Researcher: A strand that offers backbone hydrogen bonds to a partner also presents side chains, and at this site they mix greasy, aromatic and charged groups. A binder has to accommodate them together. The target is an acyl-CoA thioesterase from Lutibacter, possibly one domain of it.

Target sequence: MENKEQNRYSFPIKVEKNHIDDLNHVNNIQYVNWILQVAENHWNFVTNKKFKDSYAWVVLRHEIDYLKSAKLNDELIVTTWIKENYGVKSERIVYVKRNDELLVKAKTIWVLLNKKTMRPIRIPKEIKDLFFQDKI

Starting minibinder: NFTFTMVIRQSDPDDPDGPPVVVTLSREMEGPNRNRATVIYETSKGRREEIVPLTEYYRRLLRPV

Modeller: The structures and outcomes here are all computed, so each verdict rests on a predicted interface and not on an experiment. The binder's first strand pairs with the target strand running from Val59 to Tyr66, while the end of its helix meets target Asn27, Asn28 and Ile29. Each trial makes one mutation in the parent, the best design so far.

Researcher: Binder Gln10, on the first strand, only grazes target Asn28 and Tyr66. Is the Q10K variant predicted to hold the target more tightly?

Modeller: Seemingly not; its predicted grip loosens sharply, and no reliable pose emerges. Such light contacts do not explain so large a loss.

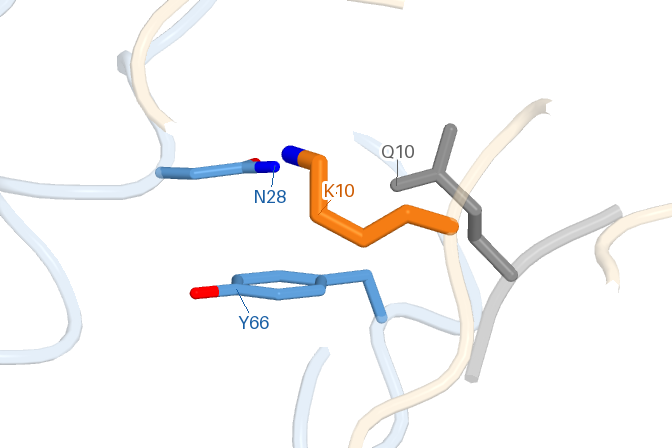
Q10K overlaid on the parent's pose, with the old side chain gray, the new one orange, and target Asn28 and Tyr66 blue. Throughout, dashed lines are the polar contacts of just the one model drawn; a bond that most other predictions lack is treated as absent in the text.

Researcher: Arg63, in the binder's tail, brushes target loop residues Asp21, Asp22 and Leu23. Could R63A cost the binder some of its modelled grip?

Modeller: Yes, the modelled grip loosens greatly, and the binder's placement becomes uncertain. Arginine's positive charge may attract those aspartates even without close contact.

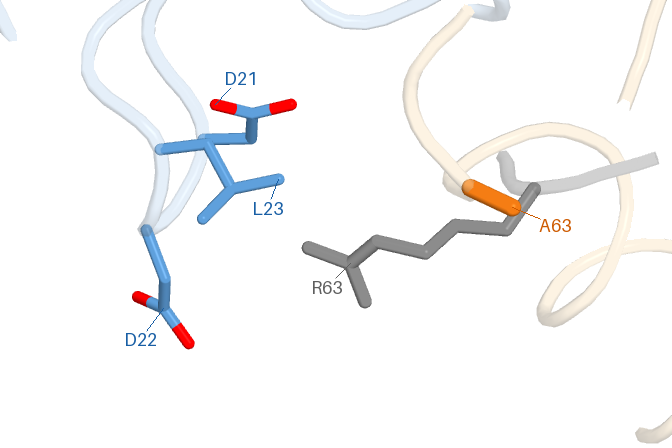
R63A beside target Asp21, Asp22 and Leu23.

Researcher: Leu62, on the binder's helix, rests against target Asn27 and Ile29. Would L62A make a stronger or a weaker candidate?

Modeller: Stronger, by prediction, so it becomes the parent. Ala62 still touches target Ile29, binder Phe4 gains contact with target Arg61, and binder Arg63 forms a salt bridge with target Asp21. A smaller side chain may let the helix end and tail settle better.

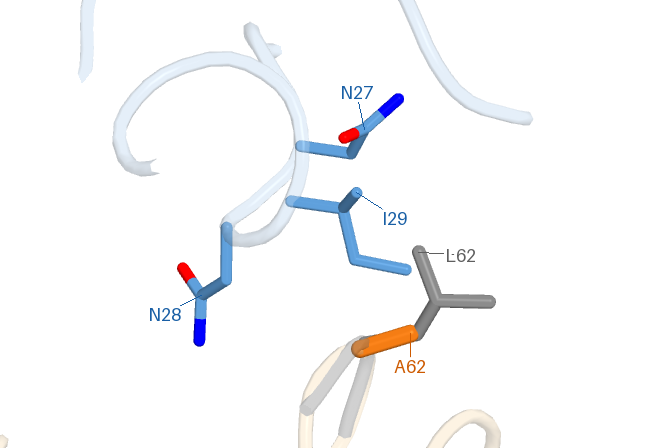
L62A with target Asn27, Asn28 and Ile29.

Researcher: Phe4, on the binder's first strand, lies across target Val59, Leu60, Arg61 and His62. Is the F4E variant expected to hold on more tightly?

Modeller: Seemingly not; its predicted grip stays similar, and the parent stands. Glu4 only skims target Val59, Leu60 and His62, and binder Arg63 loses its bridge to target Asp21. The aromatic ring appears dispensable despite its broad contact.

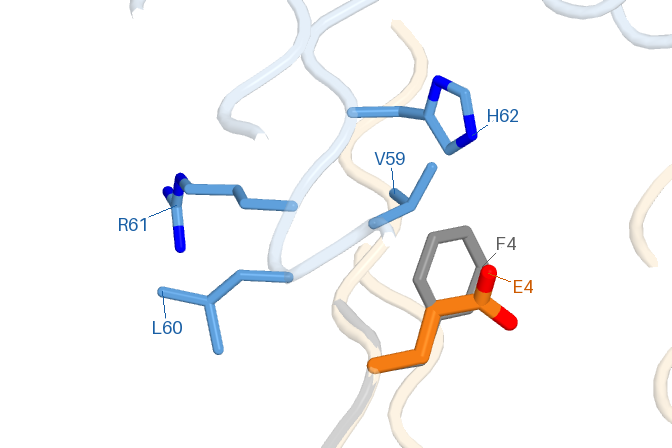
F4E against target Val59, Leu60, Arg61 and His62.

Researcher: On the same strand, binder Arg9 forms salt bridges with target Glu63 and Asp65, and backbone hydrogen bonds with Ile64 and Tyr66. Could R9I cost some predicted grip?

Modeller: Yes, the predicted grip loosens severely, leaving no dependable pose. Isoleucine suits strands but cannot pair with acidic groups, which probably accounts for the loss.

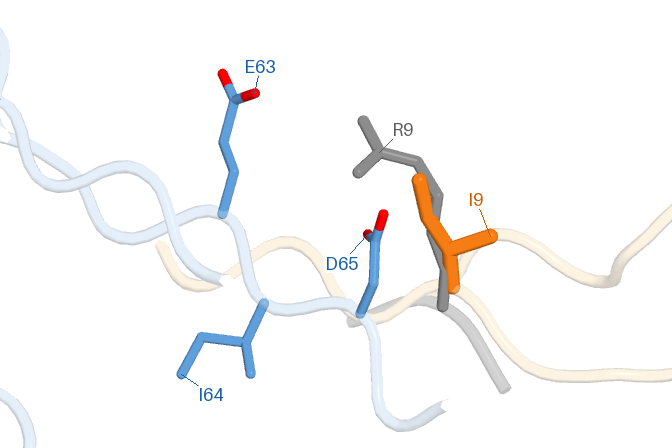
R9I near target Glu63, Ile64 and Asp65.

Researcher: Binder Met6, midway along that strand, nestles against target Val32, His62 and Ile64. Would M6S be a stronger or a weaker candidate?

Modeller: Much weaker in the prediction, which cannot place the binder with confidence. Small, polar serine probably leaves this largely hydrophobic patch uncovered.

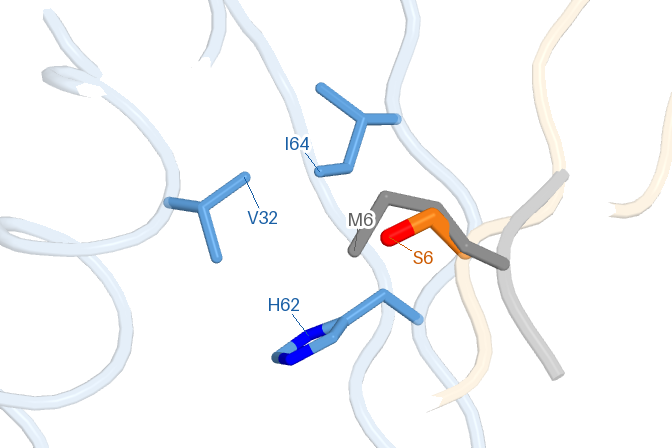
M6S with target Val32, His62 and Ile64.

Researcher: R9L puts leucine in place of the binder arginine that bridges target Glu63 and Asp65. Does this variant hold more tightly in the model?

Modeller: Seemingly not; its modelled grip is far looser and its pose unresolved. Both leucine and isoleucine fare badly in this parent, suggesting that the trouble is losing arginine's charge and reach, however the replacement branches.

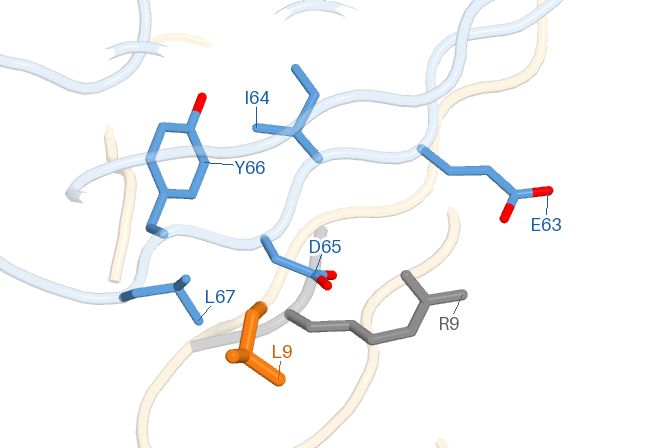
R9L overlaid on the parent's pose, with target Glu63 through Leu67.

Researcher: Binder Thr5 pairs its backbone with target Leu60 and His62 and leans on Arg61. Could T5L cost some computed grip?

Modeller: Yes, the computed grip loosens. Leu5 keeps those contacts, but binder Phe4 loses target Arg61, and binder Met6 loses target Val32. Threonine branches at its beta carbon, which favors strand geometry and may help position its neighbors.

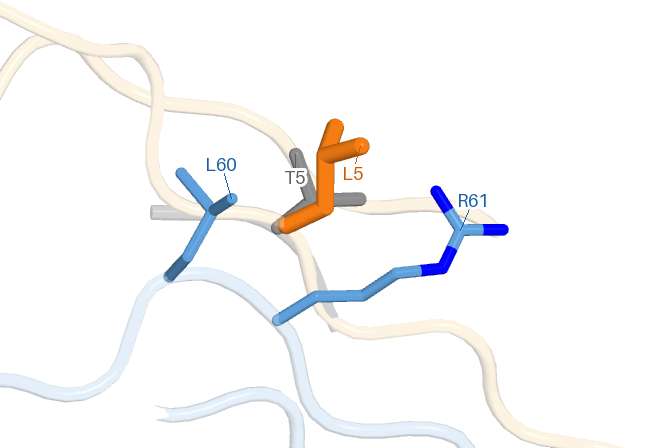
T5L beside target Leu60 and Arg61.

Researcher: F4L replaces the binder ring that spans target Val59 through His62. Would that be a stronger or a weaker candidate?

Modeller: Stronger, the prediction suggests, and the parent is now F4L/L62A. Leu4 touches only target Val59, and binder Met6 loses contact with target Ile64. Leucine may fit more comfortably, but the contacts alone do not explain the gain.

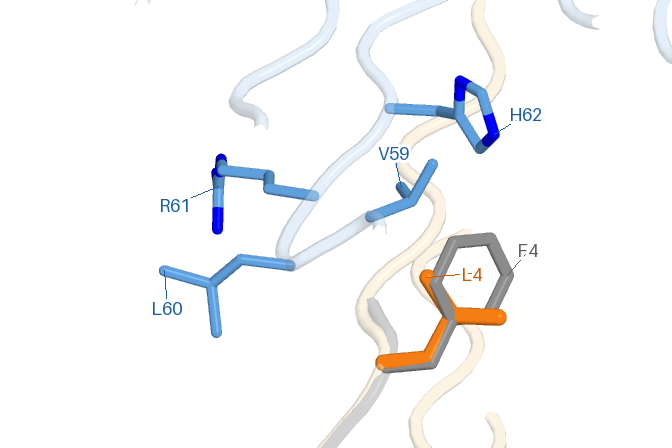
F4L against target Val59, Leu60, Arg61 and His62.

Researcher: Leu61, on the binder's helix, sits against target Ile29. Is the L61S variant predicted to hold on more tightly?

Modeller: Seemingly not; its predicted grip falls steeply, with no trustworthy arrangement of the complex. Hydrophobic contact between leucine and isoleucine may anchor the helix, and serine offers little to replace it.

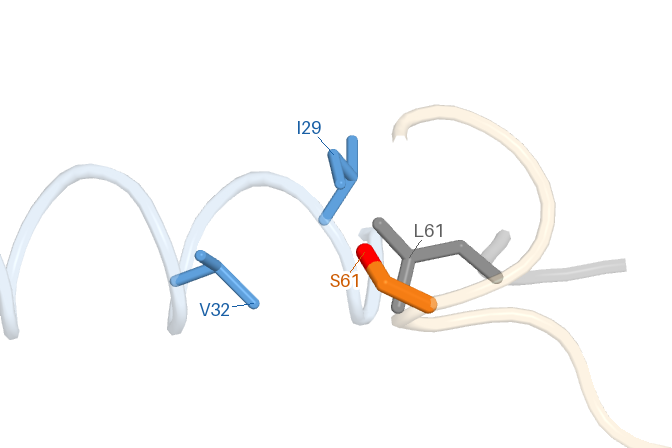
L61S near target Ile29 and Val32.

Researcher: Ile8, on the binder's pairing strand, presses against target Tyr66. Could I8Y cost some modelled grip?

Modeller: Yes, the modelled grip loosens greatly, and the pose is no longer assured. Tyrosine may be too bulky for a space that suits compact, nonpolar isoleucine.

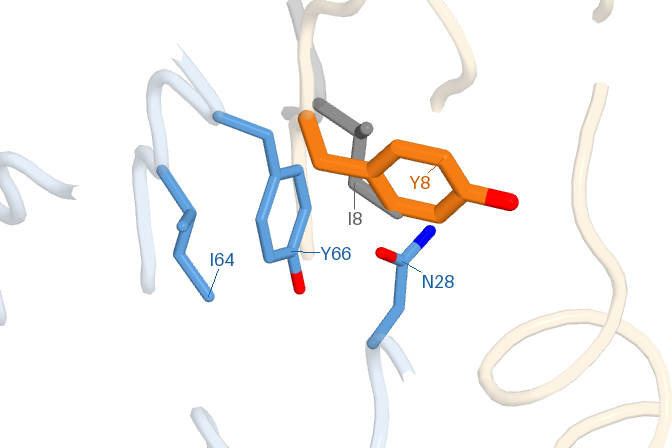
I8Y with target Asn28, Ile64 and Tyr66.

Researcher: Binder Val7 makes backbone hydrogen bonds with target His62 and Ile64 and touches Glu63. Would V7K be a stronger or a weaker candidate?

Modeller: Far weaker, by prediction, and without a settled pose. Lysine could in principle pair with the glutamate, but valine's shape and preference for strands probably matter more in the middle of the pairing.

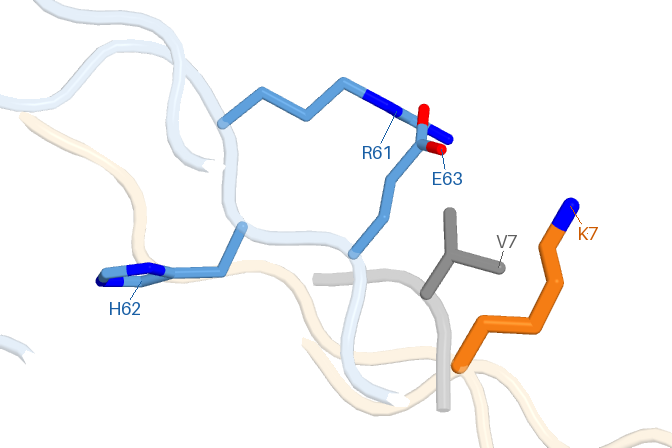
V7K beside target Arg61, His62 and Glu63.

Researcher: Val65 ends the binder's tail and has no lasting contact with the target. Is the V65P variant expected to hold more tightly?

Modeller: Seemingly not; its predicted grip loosens. Pro65 makes no consistent contact either, so the contacts give no explanation. Proline might restrict the shape of the tail.

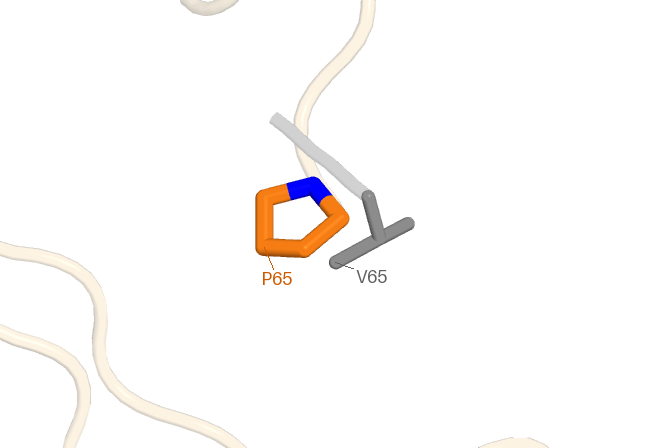
V65P, with no target residue close enough to be drawn.

Researcher: In the current parent, binder Met6 touches only target His62. Could M6F cost some computed grip?

Modeller: No, the computed grip tightens, making F4L/M6F/L62A the parent. Phe6 reaches target Val32, His62 and Ile64, although binder Gln10 loses a hydrogen bond to target Asn28. The large, rigid ring probably fills this patch better, which also fits serine's poor showing here.

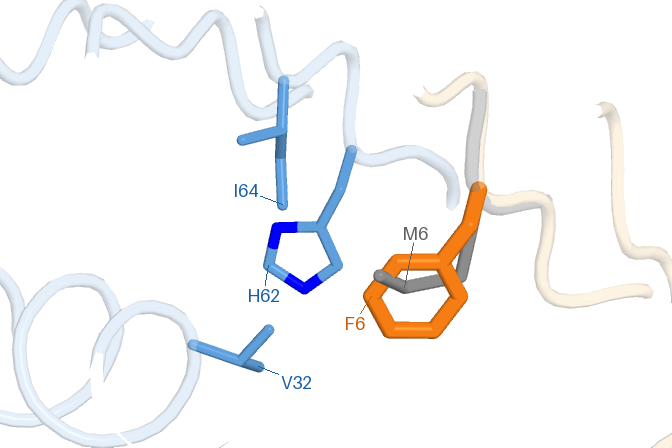
M6F with target Val32, His62 and Ile64.

Researcher: Binder Arg63 now forms salt bridges with target Asp21 and Asp22 and lies against Leu23. Would R63H be a stronger or a weaker candidate?

Modeller: Neither; it is predicted to be about equivalent, so arginine stays. His63 just grazes target Asp21, while binder Phe2 gains contact with target Leu113. The bridges thus seem optional in this parent. Alanine's large loss could reflect its small size or the earlier background as much as missing charge.

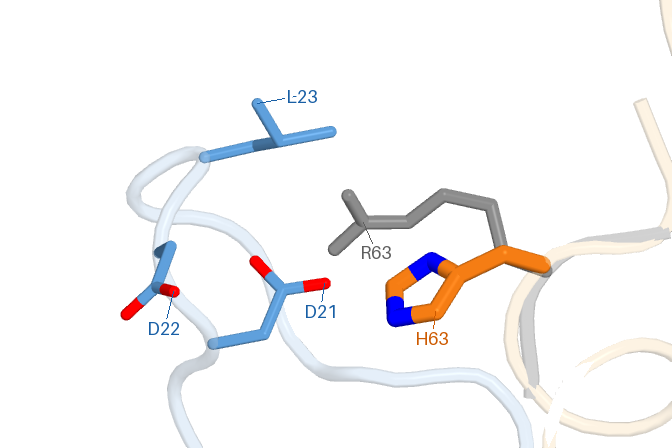
R63H beside target Asp21, Asp22 and Leu23.

Researcher: Binder Arg9 still bridges target Glu63 and Asp65. Made in this parent, does R9I give a tighter modelled hold?

Modeller: Seemingly not; the modelled grip loosens. Ile9 keeps the backbone bonds to target Ile64 and Tyr66 and still touches Asp65, but the salt bridges are gone. The penalty is milder than before, perhaps because the parent with both F4L and M6F holds its pose better.

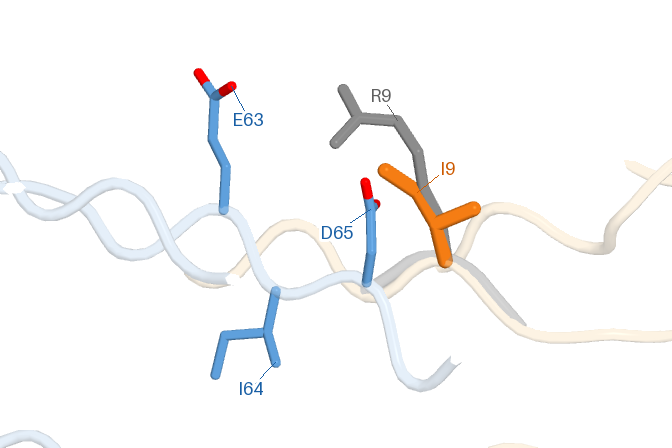
R9I near target Glu63, Ile64 and Asp65.

Researcher: Binder Ala62 touches target Ile29, and its backbone hydrogen bonds to target Asn28. Could A62S cost some predicted grip?

Modeller: No, the predicted grip stays about as before, and the parent keeps alanine. Ser62 retains the backbone bond and adds a hydrogen bond to target Asn27, but gives up Ile29. The polar gain may offset the lost packing.

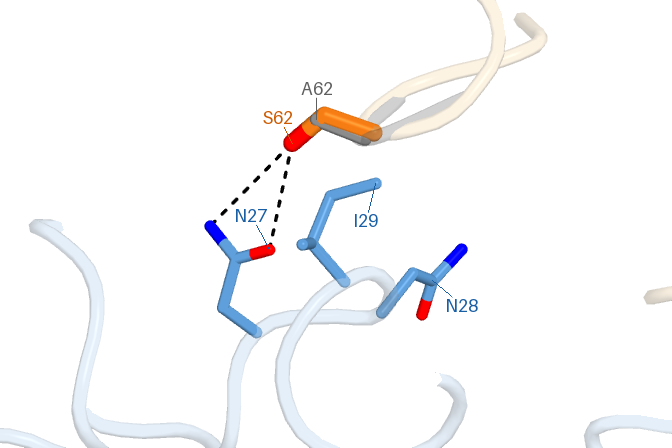
A62S with target Asn27, Asn28 and Ile29.

Researcher: R9K keeps a positive charge where binder Arg9 meets target Glu63 and Asp65. Would it be a stronger or a weaker candidate?

Modeller: Weaker, the prediction suggests. Lys9 preserves the backbone pairing and contact with target Asp65, yet forms neither salt bridge. Charge alone seems insufficient. Arginine's broad guanidinium group can probably span both acids in a way that lysine, leucine and isoleucine cannot.

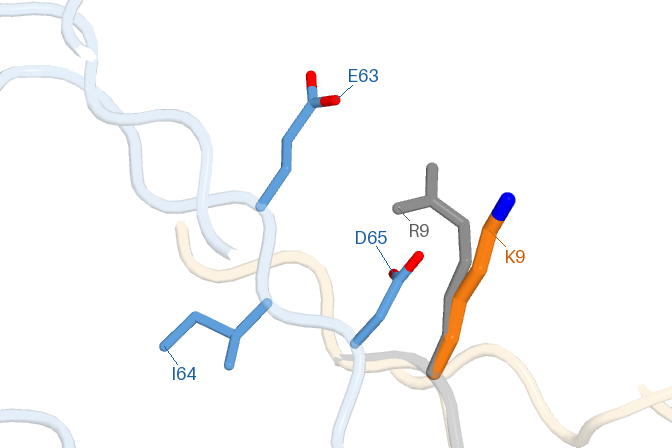
R9K near target Glu63, Ile64 and Asp65.

Researcher: Binder Leu61 still rests on target Ile29. Is the L61K variant expected to hold on more tightly?

Modeller: Seemingly not; its predicted grip is far looser. Lys61 still touches target Ile29, and binder Phe2 gains target Val111 and Leu113, so the contacts do not account for the drop. Taken with serine's result, this suggests that the spot tolerates polar groups poorly.

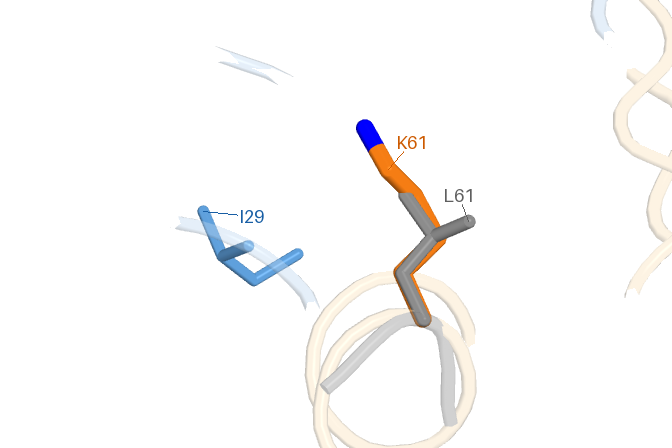
L61K beside target Ile29.

Researcher: Which design ranks best overall?

Modeller: F4L/M6F/L62A, which has a confidently modelled interface and is predicted to bind far better than the start.

Its sequence: NFTLTFVIRQSDPDDPDGPPVVVTLSREMEGPNRNRATVIYETSKGRREEIVPLTEYYRRLARPV

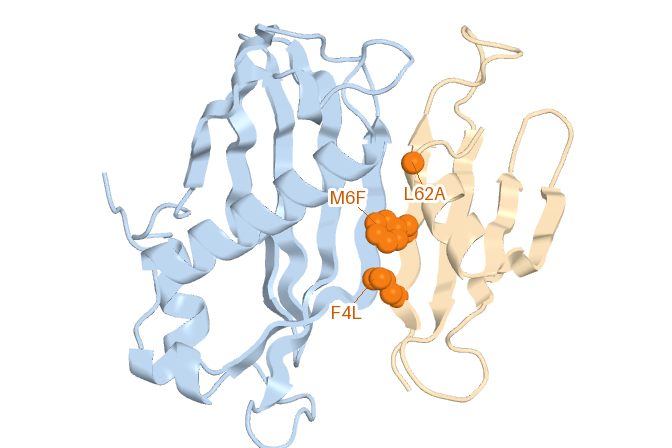
The whole final complex, with the target pale blue, the binder pale orange, and the side chains changed by F4L/M6F/L62A as orange spheres.

Researcher: What does this target want from a binder?

Modeller: The predictions favor a binder strand whose Thr5, Val7 and Arg9 pair their backbones with target Leu60, His62, Ile64 and Tyr66. Along that strand, they favor beta-branched residues at positions 5, 7 and 8, and arginine at 9 for target Glu63 and Asp65. Binder position 6 does best with a large hydrophobic ring against target Val32, His62 and Ile64, whereas position 4 does better with leucine than with a ring.

At the binder's helix end, they favor Leu61 against target Ile29, followed by a small residue, alanine or serine. Binder position 63 accepts arginine or histidine near the target's acidic loop.

The predictions argue against serine at binder position 6, polar residues at 61, lysine at 7 or 10, leucine at 5, tyrosine at 8, alanine at 63 and proline at 65. They also disfavor every replacement tried for Arg9, even one that keeps its charge.